Mutating a minibinder against a YhcH/YjgK/YiaL family protein

The target was a YhcH/YjgK/YiaL family protein from Selenomonadaceae, possibly a single domain of it, and the starting design was a 64-residue minibinder. All structures and effects described here were predicted by a model, and none was checked by experiment.

Target sequence: MMTGIIGVSKDEQKGYSAALMKALAFLRAQDFRNMPEGRHEIDGDKIFALLSRYTTRPQAECAPEAHRKFVDVQYVADGEEFLGWCPMSPDLVEMEPYDEARDIIFYRALIPESSILLKAGSYAVLYPEDVHRPGVSVLDEYPADVTKVVVKIDLELMKG

Starting design: MIVQLIGVTNRKANKKNYEAFRRDGKLFWERDDGVELQLHPNPSSPEYFTAFKDGELYFLKKVE

Predicted complex (target, then binder):
Amino acid sequence: MMTGIIGVSKDEQKGYSAALMKALAFLRAQDFRNMPEGRHEIDGDKIFALLSRYTTRPQAECAPEAHRKFVDVQYVADGEEFLGWCPMSPDLVEMEPYDEARDIIFYRALIPESSILLKAGSYAVLYPEDVHRPGVSVLDEYPADVTKVVVKIDLELMKG
Amino acid sequence: MIVQLIGVTNRKANKKNYEAFRRDGKLFWERDDGVELQLHPNPSSPEYFTAFKDGELYFLKKVE
Repeated sequence: MMTGIIGVSKDEQKGYSAALMKALAFLRAQDFRNMPEGRHEIDGDKIFALLSRYTTRPQAECAPEAHRKFVDVQYVADGEEFLGWCPMSPDLVEMEPYDEARDIIFYRALIPESSILLKAGSYAVLYPEDVHRPGVSVLDEYPADVTKVVVKIDLELMKG
Repeated sequence: MIVQLIGVTNRKANKKNYEAFRRDGKLFWERDDGVELQLHPNPSSPEYFTAFKDGELYFLKKVE
């Protein structure tokens, strides 16, 4: 798992893969204010962005998840949220079997749960071993509107 | 849009299909007891949805 702030972190100096640099270049170049929700291609089916606008919810209303085929670059374009996180471990209990067609598995809890603040411009890079709970309100009584961009990168492109 | 209830915290899901509907730009599903719950799409896998009521988290997936 890696975190950064778009335009502030010197991504090229960190030895990021070409695929990750392409994802970050897309995030840096775009104005998401008027971009439609849904899928936006970056490199065919290998790299694409999913744009959504939603209101954050209390932690108990947000589900922990992981992916096996794609790496997530979870970027907040506007607003803020907590992203819960823990490494994959035998202590985690699945809610349902892995859905291969949709590349998602849900867990009952994160053990232990760390909270990562994603404010506007912040991103997290989540590999298959990074179990995460997105969409959590920073203040439980004050849900916030978020413009969220998830760039999906085929895991094959992240391997050397 | 048709969604399937695939999981519920603390009990077995009935695996039943439901027709989701829109109201005021938001997506909803009606439980068998008539309670309407908002469906929230998953940002990284938008054919999955969650709903929440009375301490229970519901997991649904698009099937059609």

The binder met the target mainly through its sixth and seventh strands and the loop leading into them. In that loop, H40 lay against target R57, P43 rested on target Y54, and N42 and S44 hydrogen-bonded to target E65. On the strands, Y48 sat among target D99, R102, I104 and F106, while F52, L57 and F59 covered target A60, E61, A63, M95 and F106 between them. Salt bridges joined binder K15 to target E96 and binder E47 to target R102.

Each mutant was made from, and compared with, the best design so far, called the baseline. Mutation positions always refer to the binder.

The first mutant changed H to N at position 40, the loop residue lying against target R57. Predicted binding was weaker. N40 still touched R57, but a small amide probably offered the arginine less surface than the flat histidine ring had.

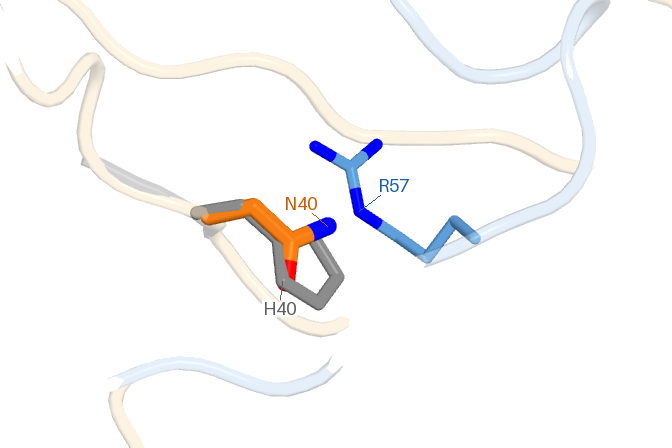
H to N at position 40 beside target R57, with the old side chain in gray, the new one in orange and target residues in blue. Here and below, any dashes link polar atoms that lie close in one sampled model; the text follows the consensus of the predictions, so the two can differ.

Next came V to E at position 63, on the seventh strand, where the valine only grazed target R102. Predicted binding was about the same, and the baseline stayed. The glutamate formed no lasting contact with the target, so the nearby positive charge apparently went unused.

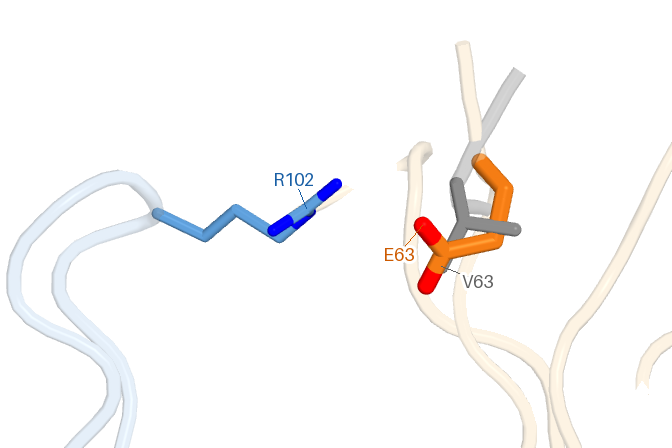
V to E at position 63, shown with target R102.

The histidine against target R57 was changed again, this time H to D at position 40. This mutant was expected to be a weaker binder. D40 kept the contact and formed a salt bridge with R57, and binder E64 gained one with target R102. Taken with the asparagine result, this suggested that the ring's size and shape were worth more here than a complementary charge.

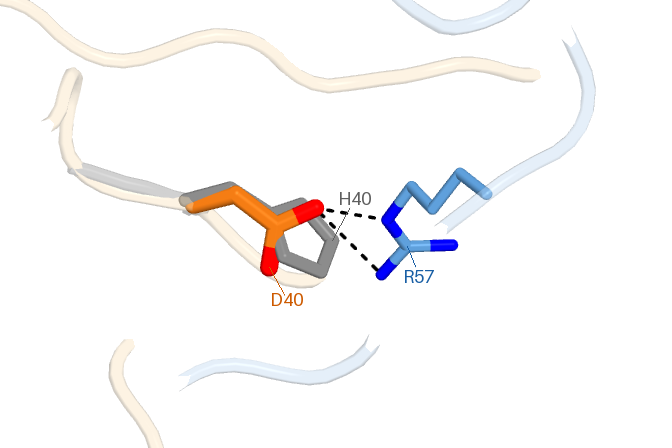
H to D at position 40, shown with target R57.

F to R at position 52 replaced a sixth-strand ring that rested on A60 and E61, in a helix of the target. The mutation was predicted to destabilize the complex severely. The model could not place this binder with confidence, so there were no new contacts to interpret. A flexible, charged chain may have been a poor substitute for the flat aromatic face, even with a glutamate nearby.

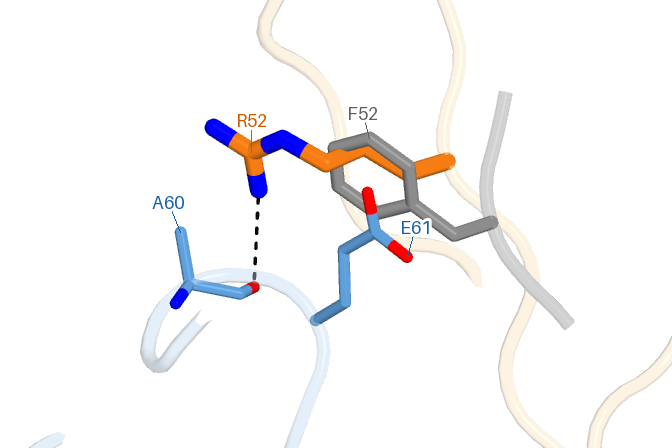
F to R at position 52, shown with target A60 and E61.

On the same strand, T to N at position 50 changed a residue that hydrogen-bonded to target R57. It was expected neither to help nor to hurt, and was not kept. N50 lost that bond and only brushed target A63, while binder T9 came against target M95. Either the bond contributed little or the new contact made up for it.

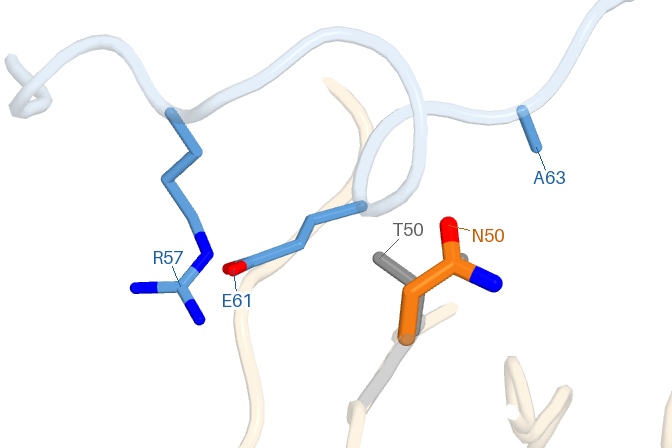
T to N at position 50, shown with target R57, E61 and A63.

F to Y at position 52 added a hydroxyl to the ring lying on target A60 and E61. Predicted binding was essentially unchanged, and the baseline kept its phenylalanine. Tyrosine covered the same residues, consistent with the ring doing the work and the hydroxyl adding little.

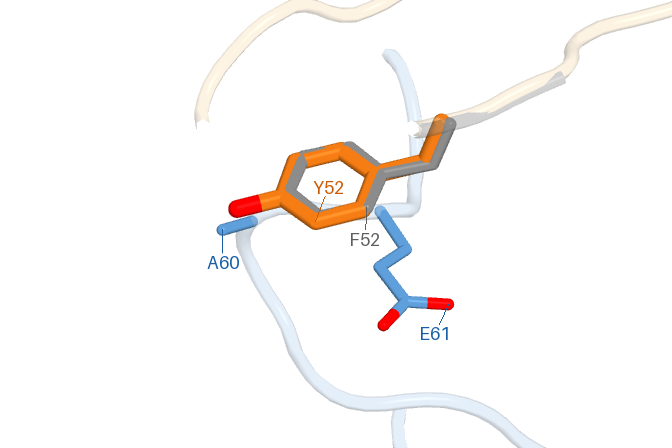
F to Y at position 52, shown with target A60 and E61.

The next mutant carried L to F at position 57, a seventh-strand residue in contact with target E61 and A63. It was expected to be a much weaker binder. The phenylalanine kept those contacts and also reached target C62, but binder F52 lost its contact with target A60. The bulkier side chain may have crowded its neighbor off the helix.

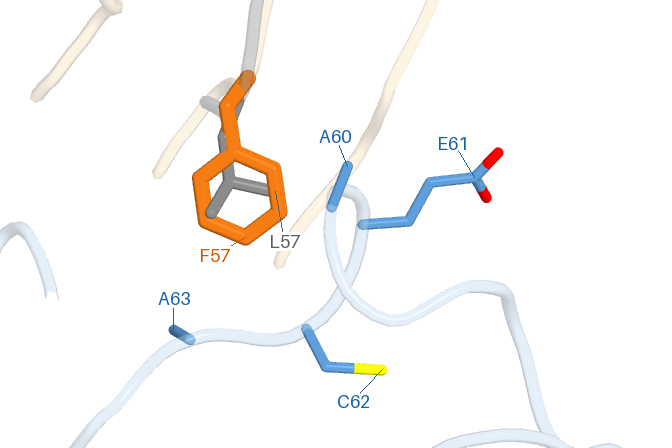
L to F at position 57, shown with target A60, E61, C62 and A63.

N to M at position 10 altered a loop residue that made only glancing contact with target R108. This was predicted to impair binding. The methionine found no consistent partner on the target. So small a change in contacts did not explain the result, though asparagine may have suited the binder's own loop better.

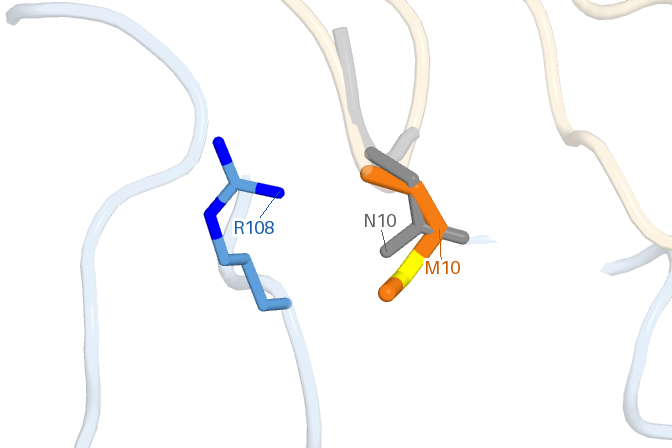
N to M at position 10, shown with target R108.

E to K at position 47 reversed the charge of a loop residue that formed a salt bridge with target R102. Predicted binding weakened. The bridge was gone and the lysine hardly reached R102, so the likely cost was trading an attraction for a positive charge near an arginine.

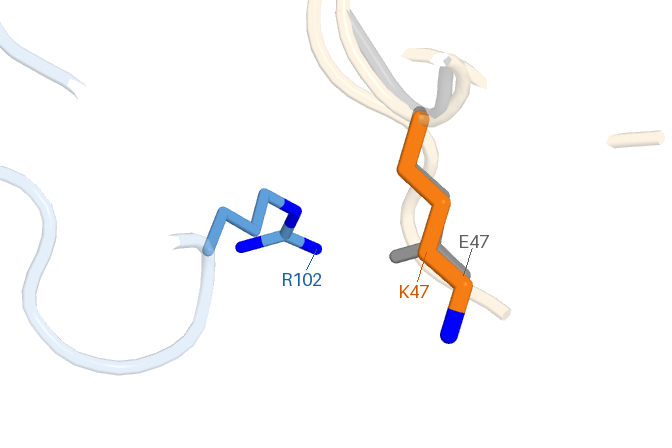
E to K at position 47, shown with target R102.

V to D at position 63 put a shorter acid in place of the valine that skimmed target R102. The predicted stability of the complex stayed much as it was, and so did the baseline. Like glutamate, aspartate made no persistent target contact, suggesting that this position lay outside the working interface.

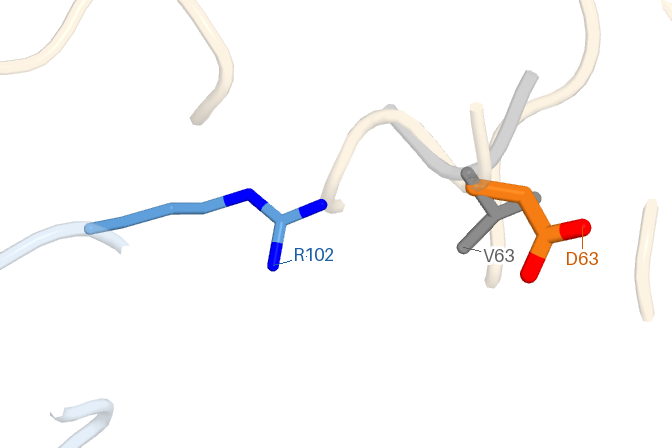
V to D at position 63, shown with target R102.

Next door, K to R at position 62 changed a residue whose backbone hydrogen-bonded to target R102. No clear change in binding was predicted, and the mutation was set aside. The bond remained, and binder T9 picked up a contact with target M95. A bond made through the main chain was probably indifferent to which basic side chain was attached.

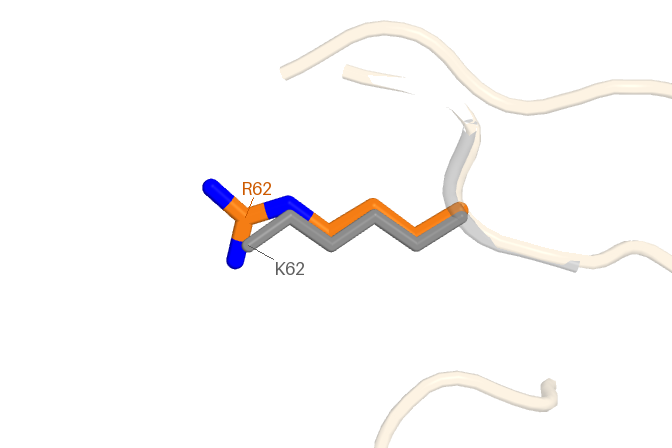
K to R at position 62, with no target residue near enough to be drawn.

I to V at position 6 trimmed a first-strand side chain that leaned on target E96. The mutation was predicted to improve binding, and this mutant became the baseline. The valine only just reached E96. Less hydrocarbon beside a charged group might have been favorable, but the contacts gave no clear explanation.

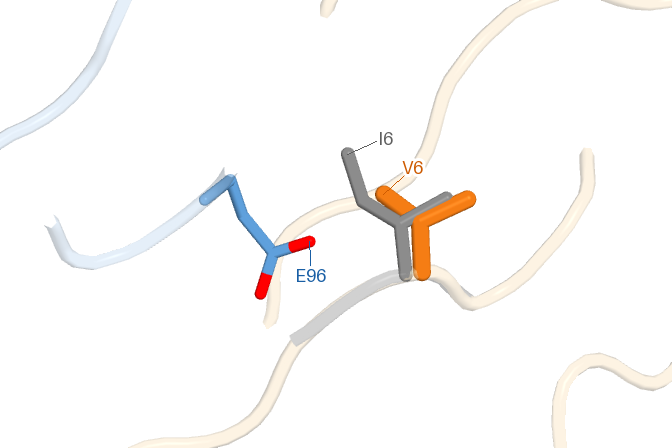
I to V at position 6, shown with target E96.

On the baseline carrying V6, N to H at position 42 enlarged a loop residue that hydrogen-bonded to target E65. The change was expected to hurt. H42 kept that bond and added contacts with target A63 and F106. Binder V6, V8 and P43 also gained contacts, with target E96, R108 and P134 respectively. However, binder S45 lost both its hydrogen bond to the backbone of target R102 and its contact with target I104. The ring may have shifted the loop into a poorer fit overall.

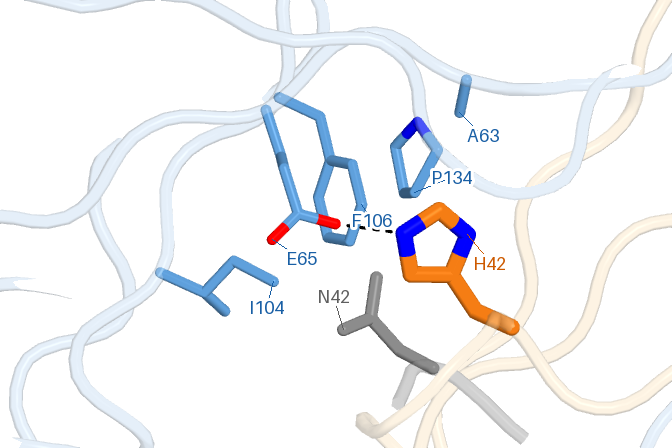
N to H at position 42, shown with target A63, E65, I104, F106 and P134.

K to E at position 61 swapped the charge of a seventh-strand lysine sitting close to the positive target R102. The mutation was predicted to destabilize the complex. The glutamate lay against R102 and formed a salt bridge with it, but was also near the negative target D99. Binder N10 gained a hydrogen bond to target R108, and binder S45 lost its bond to the R102 backbone. With both charges present on this patch, the swap probably exchanged one repulsion for another.

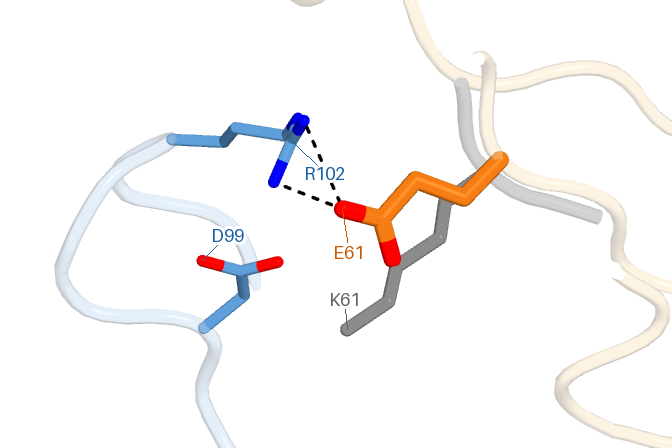
K to E at position 61, shown with target D99 and R102.

F to I at position 52 put a branched aliphatic side chain in place of the ring on target A60 and E61. Predicted binding was far weaker. Isoleucine touched E61 but no longer A60, and binder S45 lost its bond to the backbone of target R102. Since tyrosine had been tolerated and arginine had not, the site appeared to need an aromatic ring, with hydrophobicity alone being insufficient.

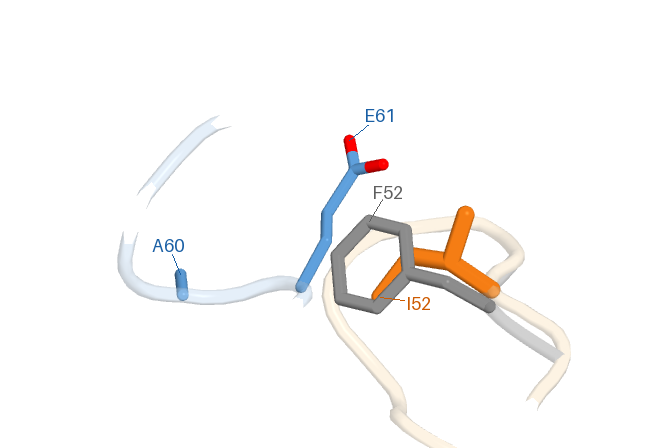
F to I at position 52, shown with target A60 and E61.

Y to G at position 48 removed a sixth-strand side chain that hydrogen-bonded to target D99 and nestled against D99, R102, I104 and F106. This was expected to hurt greatly. Glycine retained only a faint contact with R102, and the salt bridge from binder E47 to that arginine disappeared too. The tyrosine had probably both filled this hollow and held R102 in position, and glycine may also have loosened the strand.

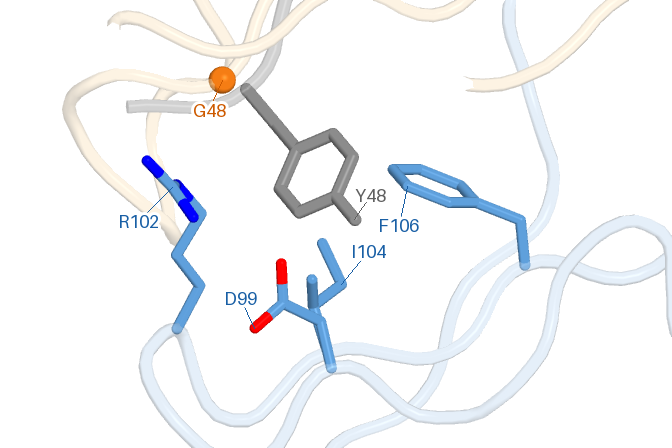
Y to G at position 48, shown with target D99, R102, I104 and F106.

F to L at position 59 shrank a seventh-strand residue that lay against target A63, M95 and F106. This mutant was expected to be a stronger binder and became the baseline. Leucine kept M95 and F106 but gave up A63. Elsewhere, binder V6 settled against target E96, the backbone of binder V8 hydrogen-bonded to target R108, and binder T50 regained its bond to target R57. Binder S45 lost its bond to the R102 backbone, so that loss did not always accompany weaker predicted binding. The smaller side chain may have let the binder's strands sit more closely on the target.

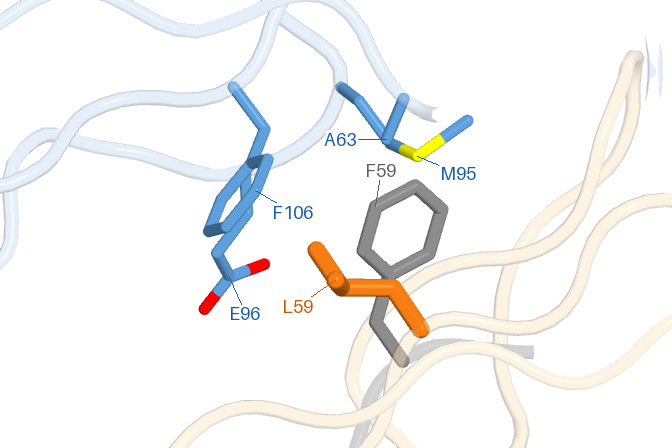
F to L at position 59, shown with target A63, M95, E96 and F106.

The best design overall therefore carried two mutations, I to V at position 6 and F to L at position 59. Its predicted binding was much stronger than that of the starting design, and its interface was modelled with confidence.

Final design: MIVQLVGVTNRKANKKNYEAFRRDGKLFWERDDGVELQLHPNPSSPEYFTAFKDGELYLLKKVE

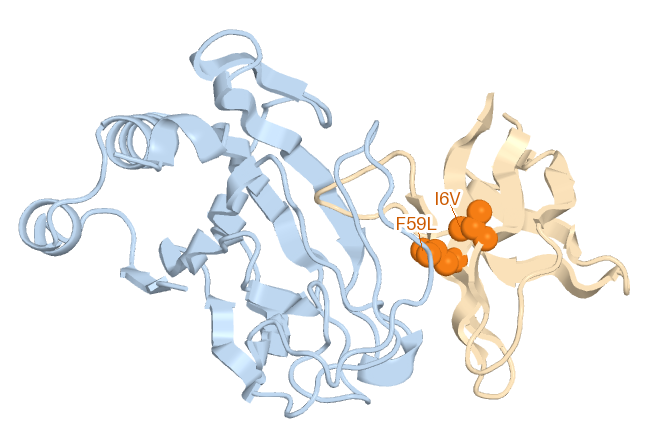
The whole final complex, with the target in pale blue, the binder in pale orange and the side chains that differ from the start as orange spheres.

For this target, the predictions favored aromatic anchors accompanied by modestly sized aliphatic residues. Binder Y48 filled the hollow formed by target D99, R102, I104 and F106, and position 52 needed phenylalanine or tyrosine over target A60 and E61. Leucine was preferred to phenylalanine at both binder positions 57 and 59, along the surface formed by target A63, M95 and F106. At position 6, beside target E96, valine was preferred to isoleucine.

Among the binder's polar residues, the predictions favored histidine at 40 against target R57, asparagine at 42 bonding to target E65, glutamate at 47 paired with target R102, and asparagine over methionine at 10. Positions 50, 62 and 63 tolerated the substitutions tried. The changes to avoid were removing the anchor rings, adding bulk at 42 or 57, and making position 47 positive. Acids at 40 and 61 were also disfavored, as each gained a salt bridge to a target arginine yet weakened predicted binding.